# Interface mutations in a minibinder against a YchJ-like protein

The target was a bacterial YchJ-like middle NTF2-like domain-containing protein.

Target sequence: MNVCPCGGVPAGASYEQCCGPALANDAWPETAEALMRSRYTAFALGAEDHLFRTWHPGTRPADTTVDPDTRWAGLQVDSVAAGGPEDEHGIVEFTAHHVTAGRPGSMHEISEFARRAGRWMYVGPAAC

Starting binder sequence: NIIIKIFEEIEDAFLMIILDITDELEKKGGGKNKSYRKFYRSLYKIYRIIRKYLRKILKYIIKIINQ

Folding the sequences together gives this model.
């Protein structure tokens, strides 16, 4: 199965067509949504350097390691506000499904992204 | 506010340098090399210090302007 772990853009797109270039550091995602999807895929595949590089350095936690007991099982992008190729800020709301220590669960977040030095970066949860 | 924008541009100039160095090290296989990873992660520590002081200067300027 070659579908991107994030579900693909367009839906069903392969890993190589969707998040692969980003995780390989061959191309930086051009939108906040594309960055968010690439970070989800990085969590799913254990690509910790991608998480480190794409975290806003002013907000990045000390520990960016992937939890080995969590298997990510699907991503739903719930909404997108701004974050286009010409924007400097973006908001992506998503729900990520997981199995942690054998138990299913989900994570919902409204995430803030900012373009810094020409590249989209994850800032953190948006204030609610 | 133009002053906030100027400071963000200064911060981004430093970040651009670090990103360029990181890309070059990774292109040369540095992503799998613990020494290269430790080195470029140390550059991000330096960036955070620079950003901290730039934010202090910005806060002072805004305080003066709001007098």
């Amino acid at each position: 199965m070659n579908v991107c772990p994030c579900g693909g853009v367009p839906a069903g797109a392969s890993y190589e067509q969707c998040c692969g270039p980003a995780l390989a550091n061959d191309a930086w995602p051009e939108t906040a949504e594309a960055l968010m999807r690439s970070r989800y895929t990085a969590f799913a595949l254990g690509a910790e350097d991608h998480l480190f590089r794409t975290w806003h350095p002013g907000t990045r936690p000390a520990d960016t390691t992937v939890d080995p007991d969590t298997r990510w099982a699907g991503l739903q992008v719930d909404s997108v506000a701004a974050g286009g190729p010409e924007d400097e800020h973006g908001i992506v709301e998503f729900t990520a499904h997981h199995v942690t220590a054998g138990r299913p669960g989900s994570m919902h977040e409204i995430s803030e992204f900012a373009r810094r030095a020409g590249r989209w970066m994850y800032v953190g949860p948006a204030a609610c | 506010n133009i002053i906030i924008k100027i400071f963000e541009e200064i911060e981004d100039a430093f970040l651009m340098i670090i990103l360029d160095i990181t890309d070059e090290l990774e292109k040369k296989g540095g992503g799998k090399n613990k020494s290269y990873r430790k080195f470029y992660r140390s550059l991000y520590k330096i960036y955070r210090i620079i950003r901290k002081y730039l934010r202090k200067i910005l806060k002072y300027i805004i305080k003066i302007i709001n007098q």

All structures and binding outcomes were predicted computationally, and none was measured.

## 1. L19N+R51Y

In the starting design, binder Leu19 (helix 1) lay against target Arg119 and Met121, and binder Arg51 (helix 2) against target Gly58. Relative to this first running best, L19N+R51Y was predicted to weaken the association greatly. No reliable pose emerged. Lost hydrophobic packing may have contributed, but the two mutations could not be separated.

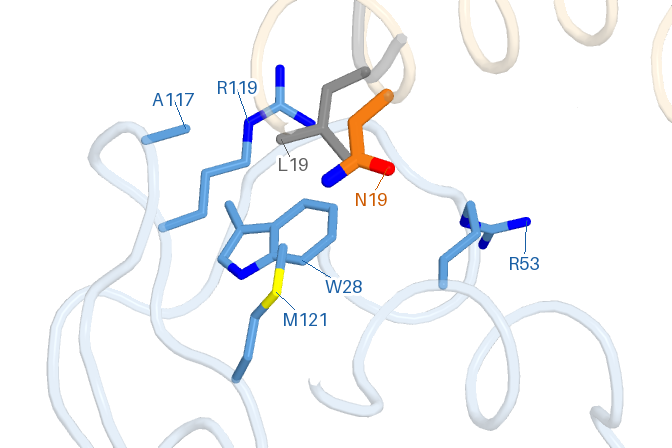
L19N overlaid on the earlier pose near target Arg119 and Met121, with the old side chain gray, the new one orange and target residues blue. Dashes in these pictures mark polar contacts in a single prediction; the discussion ignores those that don't recur across predictions.

## 2. L19N+Y44L

This candidate paired L19N with replacement of binder Tyr44 (helix 2), which contacted target Phe52, Pro57 and Arg60. Predicted binding was far weaker than for the running best. The binder's placement was uncertain, possibly because leucine could not cover the surface spanned by the aromatic ring.

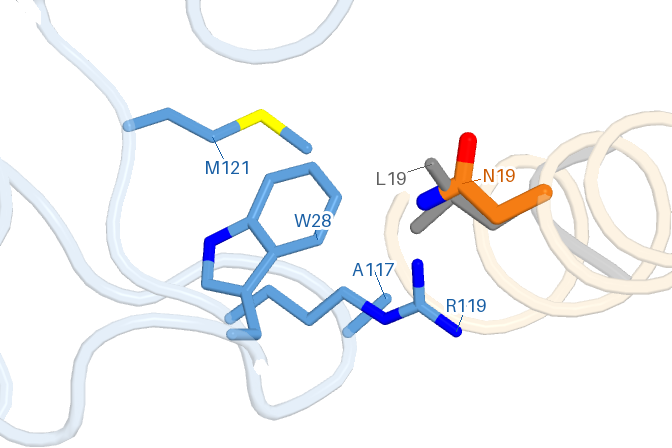
L19N overlaid on the earlier pose near target Ala117, Arg119 and Met121.

## 3. L15E+R37N

Binder Leu15 (helix 1) touched target Pro57, Arg116, Ala117 and Met121, while binder Arg37 (helix 2) formed a salt bridge with target Asp49. The pair was expected to be highly detrimental to binding relative to the running best. No dependable complex resulted, plausibly because a charge entered a largely nonpolar patch while an ion pair was removed.

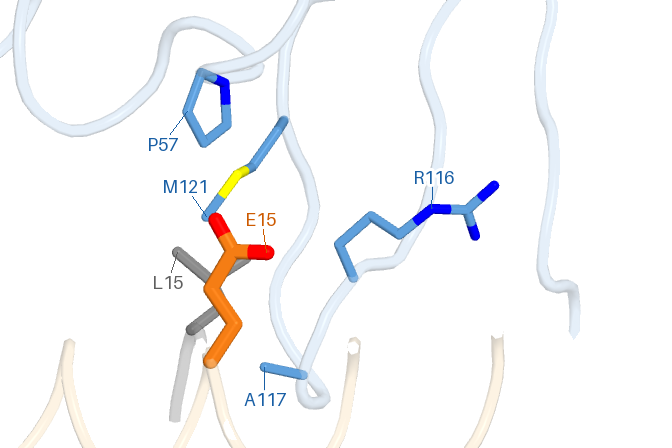
L15E overlaid on the earlier pose near target Pro57, Arg116, Ala117 and Met121.

## 4. A13P+R48D

Binder Ala13 (helix 1) had no persistent target contact, and binder Arg48 (helix 2) hydrogen-bonded to the backbone of target Pro57. Relative to the running best, the mutations sharply weakened the modelled association. The pose was unresolved. Proline, which lacks a backbone amide hydrogen, may have disrupted helix 1.

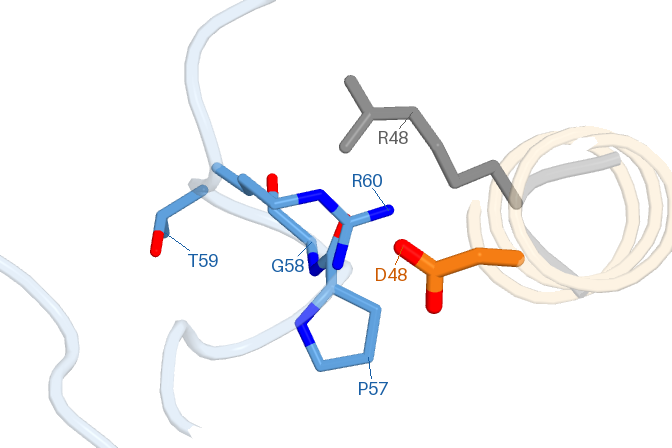
R48D overlaid on the earlier pose near target Pro57 and Arg60.

## 5. L19N+E26Y

Binder Leu19 contacted target Arg119 and Met121. Binder Glu26 (helix 1) hydrogen-bonded to target Asn25 and paired with target Arg53. Predicted binding was stronger than for the running best, and both mutations were carried forward.

Binder Asn19 still touched target Arg119. Binder Tyr26 hydrogen-bonded to the backbone of target Leu23 and rested against target Ala24, Asn25 and Arg53, while binder Tyr40 newly engaged target Asp49 and Arg53. These gains may have outweighed the contacts that binder Asp12, Leu15 and Met16 lost. Evidently, position 19 did not require leucine in this context.

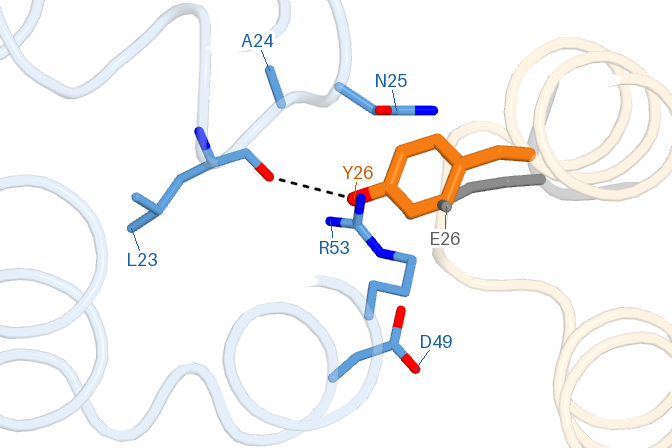
E26Y with target Leu23, Ala24, Asn25 and Arg53.

## 6. L15D+M16W

On helix 1, binder Leu15 lay against target Arg116 and Ala117, and binder Met16 only grazed the latter. The mutations were predicted to be very detrimental to binding relative to the running best. No pose could be trusted. A partly buried carboxylate or crowding by tryptophan could have been responsible.

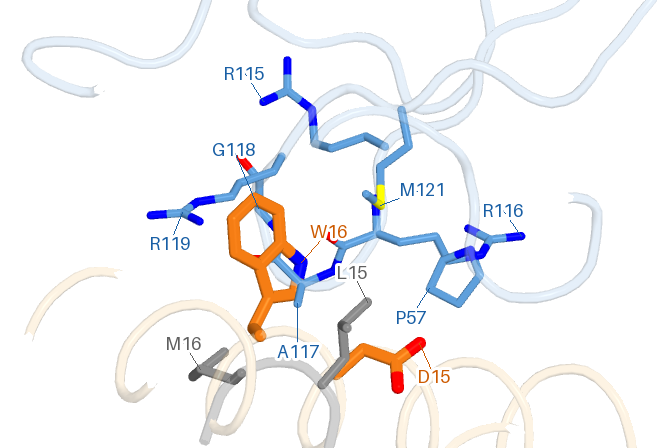
L15D+M16W overlaid on the earlier pose near target Arg116 and Ala117.

## 7. Y40A+R51Y

Binder Tyr40 (helix 2) hydrogen-bonded to target Asp49 and touched target Arg53, while binder Arg51 met target Gly58. Relative to the running best, the pair greatly weakened the computed association. The binder was not reliably placed, perhaps because alanine offered neither the ring nor the hydroxyl of tyrosine.

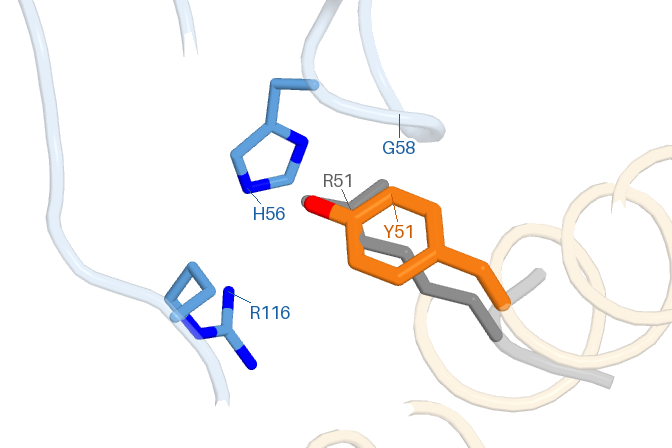
R51Y with target His56, Gly58 and Arg116.

## 8. R48E+R51K

Binder Arg48 hydrogen-bonded to the backbone of target Pro57 and Arg60, close to the latter's positive charge, and binder Arg51 touched target Gly58. Modelled binding was much weaker than for the running best. The pose was uncertain, suggesting that relief of charge repulsion did not make up for losing both arginines.

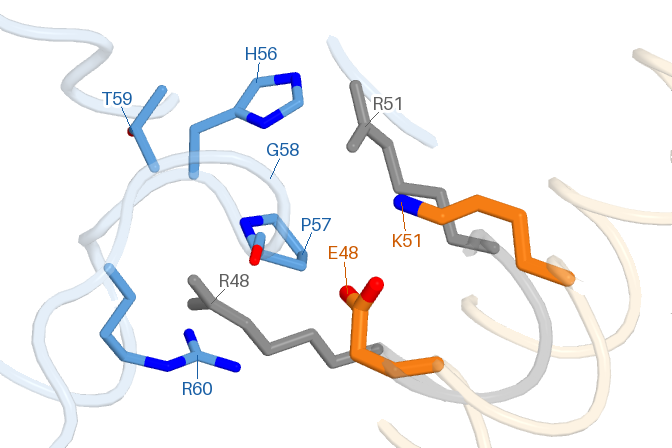
R48E+R51K with target Pro57, Gly58 and Arg60.

## 9. L15E+N19F

Binder Leu15 contacted target Arg116 and Ala117, and binder Asn19 contacted target Arg119. Against the running best, the pair was expected to harm binding severely. No clear binding mode emerged. Every acidic replacement of binder Leu15 had fared badly, suggesting a nonpolar preference, although none was tested alone.

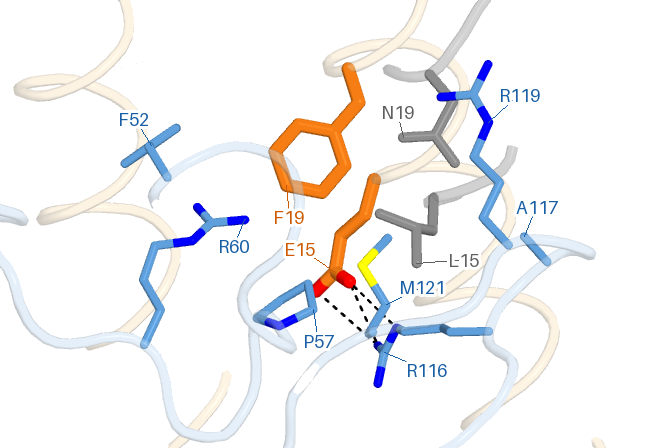
L15E+N19F with target Arg116, Ala117 and Arg119.

## 10. I18V+Y26M

Binder Ile18 (helix 1) made no lasting target contact, whereas binder Tyr26 engaged target Leu23, Ala24, Asn25 and Arg53. Relative to the running best, I18V+Y26M strengthened the predicted association, and both mutations were retained.

Binder Val18 likewise lacked a stable contact, and binder Met26 touched only target Asn25 and Arg53. The tyrosine's hydrogen bond thus appeared dispensable, but the contacts did not explain the gain.

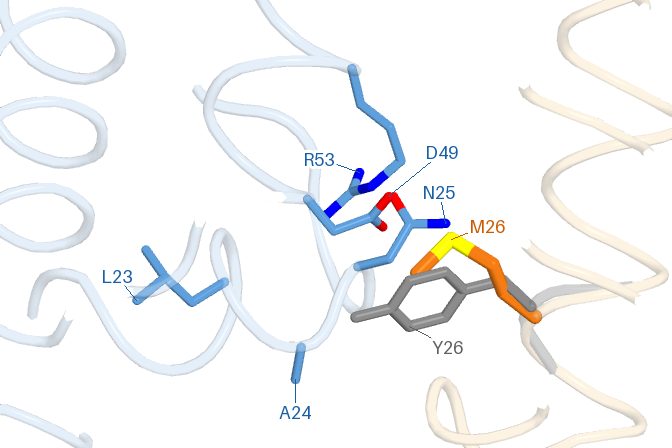
Y26M with target Leu23, Asn25 and Arg53.

## 11. N19F+R51Y

Binder Asn19 and Arg51 touched target Arg119 and Gly58, respectively. Computed binding was far weaker than for the running best.

Binder Phe19 reached target Ala117, Arg119 and Met121, but the pose shifted. Although binder Glu11 and Tyr36 gained contacts, Tyr51 had no consistent partner, Leu15 left target Arg116 and Ala117, and binder Asp23 lost its hydrogen bond to target Asn25. The bulky phenylalanine may have displaced helix 1.

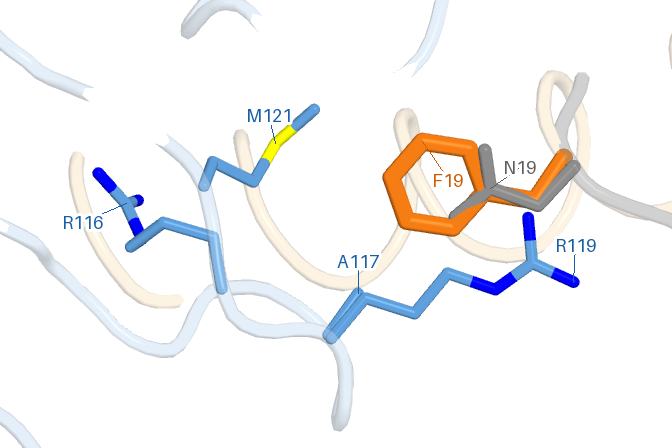
N19F with target Ala117, Arg119 and Met121.

## 12. D12L+R41V

Binder Asp12 (helix 1) paired with target Arg116 and touched target Ala117. Binder Arg41 (helix 2) paired with target Asp49 and touched target Phe52. The mutations were predicted to be strongly detrimental to binding relative to the running best. The complex was poorly defined, plausibly because each helix lost a salt bridge.

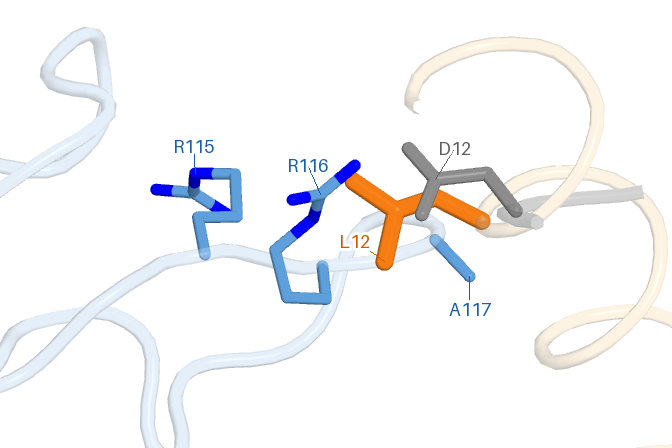
D12L overlaid on the earlier pose near target Arg116 and Ala117.

## 13. R37K+K45F

Binder Arg37 formed a salt bridge with target Asp49, and binder Lys45 (helix 2) brushed target Arg60. Relative to the running best, the pair greatly weakened the predicted association. No credible pose was found. Lysine kept the charge at position 37 but may have lacked arginine's reach and hydrogen-bonding geometry.

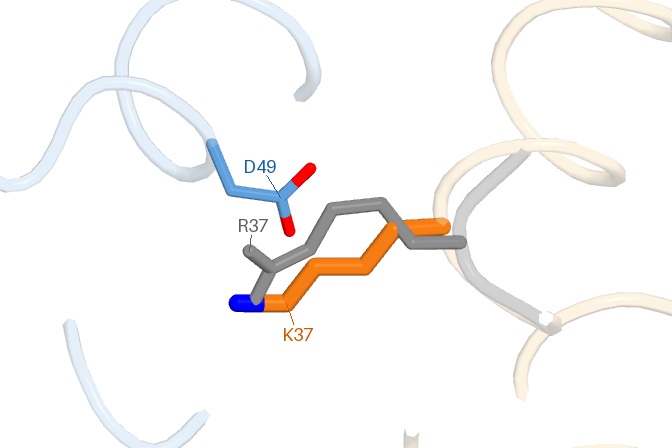
R37K overlaid on the earlier pose near target Asp49.

## 14. R41D+R48K

Binder Arg41 engaged target Asp49 and Phe52, and binder Arg48 bonded to the backbone of target Pro57 and Arg60. Expected binding was much weaker than for the running best. Placement was unreliable, possibly because binder Asp41 repelled target Asp49.

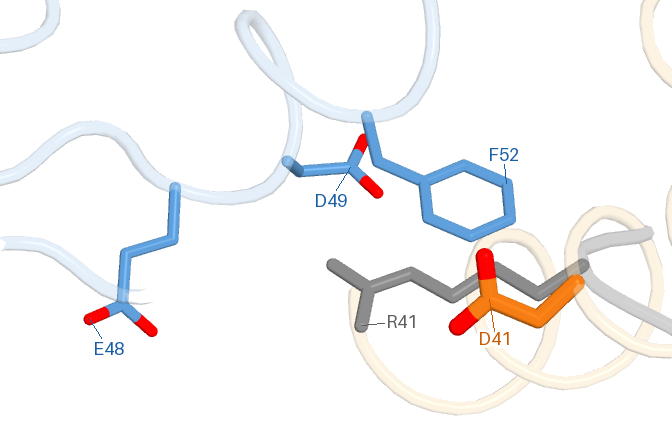
R41D overlaid on the earlier pose near target Glu48, Asp49 and Phe52.

## 15. N19I+R48P

Binder Asn19 touched target Arg119, and binder Arg48 hydrogen-bonded to the target loop at Pro57 and Arg60. Compared with the running best, the pair was modelled as highly detrimental to binding. The pose remained undetermined. Proline probably distorted helix 2, although isoleucine may also have fitted poorly.

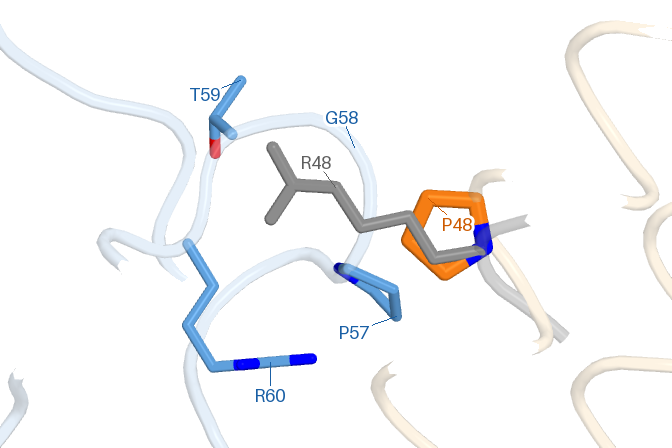
R48P with target Pro57, Gly58 and Arg60.

## 16. R37K+R51K

Binder Arg37 paired with target Asp49, and binder Arg51 rested on target Gly58. Relative to the running best, the mutations sharply weakened the computed association. No reliable complex emerged despite the unchanged charge, implying that side-chain shape mattered at one or both positions.

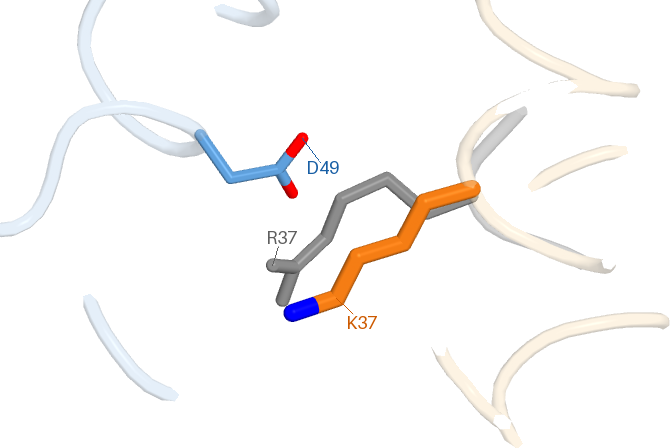
R37K overlaid on the earlier pose beside target Asp49.

## 17. N19F+Y40E

Binder Asn19 contacted target Arg119, and binder Tyr40 engaged target Asp49 and Arg53. Predicted binding was far weaker than for the running best.

Binder Phe19 again added target Ala117 and Met121, and binder Asp23 again lost its bond to target Asn25. Binder Glu40 scarcely reached target Arg53, and binder Arg41 lost packing against target Asp49. The extra nonpolar contacts apparently could not offset these losses.

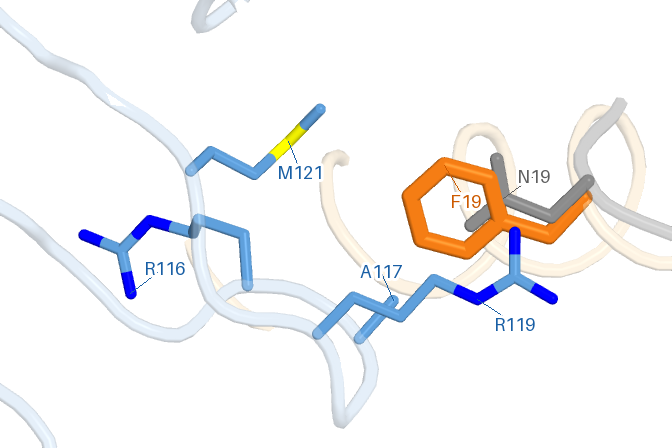
N19F with target Arg116, Ala117, Arg119 and Met121.

## 18. R48D+R51Y

Binder Arg48 bonded to the backbone of target Pro57 and Arg60 while sitting near the latter's like charge, and binder Arg51 touched target Gly58. The pair was predicted to be highly beneficial for binding relative to the running best, and was carried forward.

Binder Asp48 touched target Pro57 and formed a salt bridge with target Arg60, while binder Tyr51 covered target His56, Pro57 and Gly58. Binder Glu11, Tyr44 and Lys52 gained contacts with target Arg116, Arg60 and Gly58, respectively. Attraction in place of repulsion, together with broader loop packing, probably explained the gain. Each mutation had fared badly with other partners, so either they depended on each other or those partners had masked a benefit.

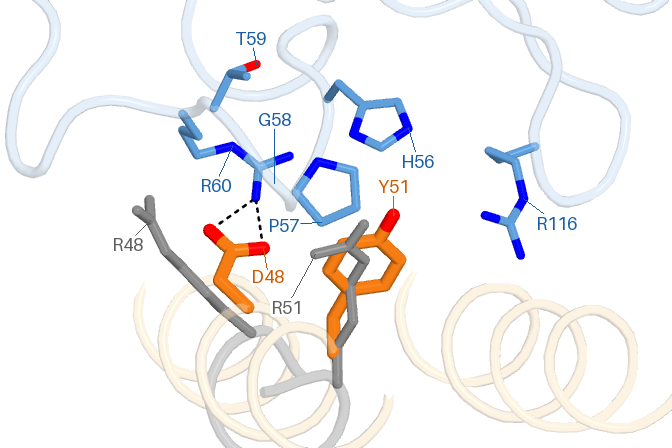
R48D+R51Y with target His56, Pro57, Gly58 and Arg60.

## 19. M26Q+R55Y

Binder Met26 lay against target Asn25 and Arg53, and binder Arg55 (helix 2) sat near the similarly charged target Arg116. Relative to the running best, the pair greatly weakened the predicted association and was not retained. Without a dependable pose, the contacts could not show which mutation was responsible.

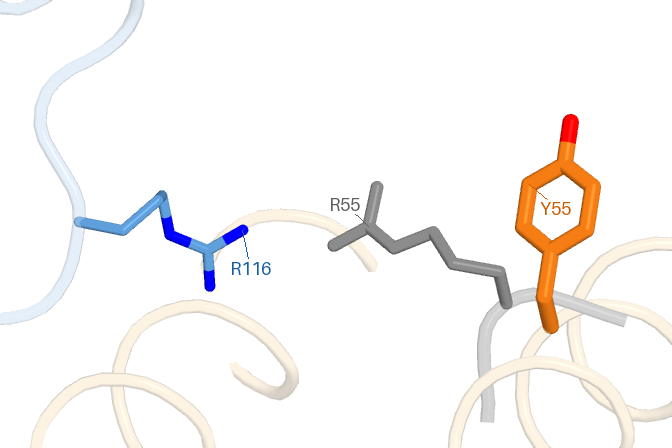
R55Y overlaid on the earlier pose near target Arg116.

## Final design and interface preferences

Candidate 18 was the overall best. It differed from the start by I18V+L19N+E26M+R48D+R51Y, had a confidently modelled interface and was predicted to bind far more strongly.

Final binder sequence: NIIIKIFEEIEDAFLMIVNDITDELMKKGGGKNKSYRKFYRSLYKIYDIIYKYLRKILKYIIKIINQ

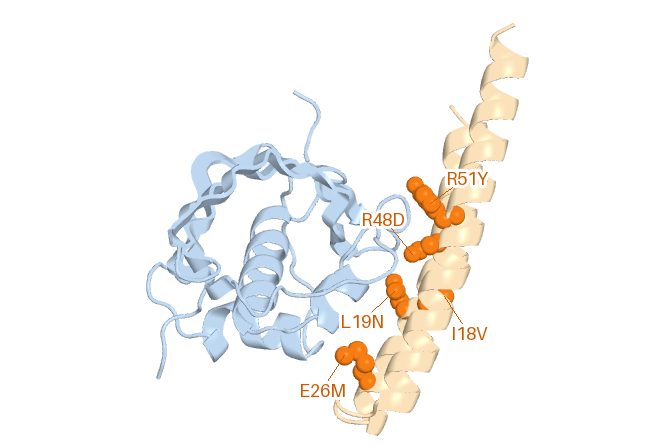
The final complex, with the target pale blue, the binder pale orange and side chains that differ from the start as orange spheres.

Because mutations came in pairs, preferences at single positions remained inferences. On binder helix 1, the predictions favored acidic residues facing target arginines: binder Glu11 and Asp12 at target Arg116, and binder Asp23 at target Arg119. They also favored nonpolar binder Leu15 against target Arg116 and Ala117, a compact asparagine at binder position 19, and methionine at position 26 against target Asn25 and Arg53.

On helix 2, the predictions favored binder Arg37, Tyr40 and Arg41 around target Asp49, and aromatic binder Tyr44 against target Phe52 and Arg60. The largest predicted gain came from fitting the target's His56–Arg60 loop with a short acid and an aromatic ring together, binder Asp48 and Tyr51.

The predictions disfavored binders with proline within a helix, acids at positions 15, 40 or 41, phenylalanine at 19, lysine at 37 or 51, or loss of the rings at 40 or 44.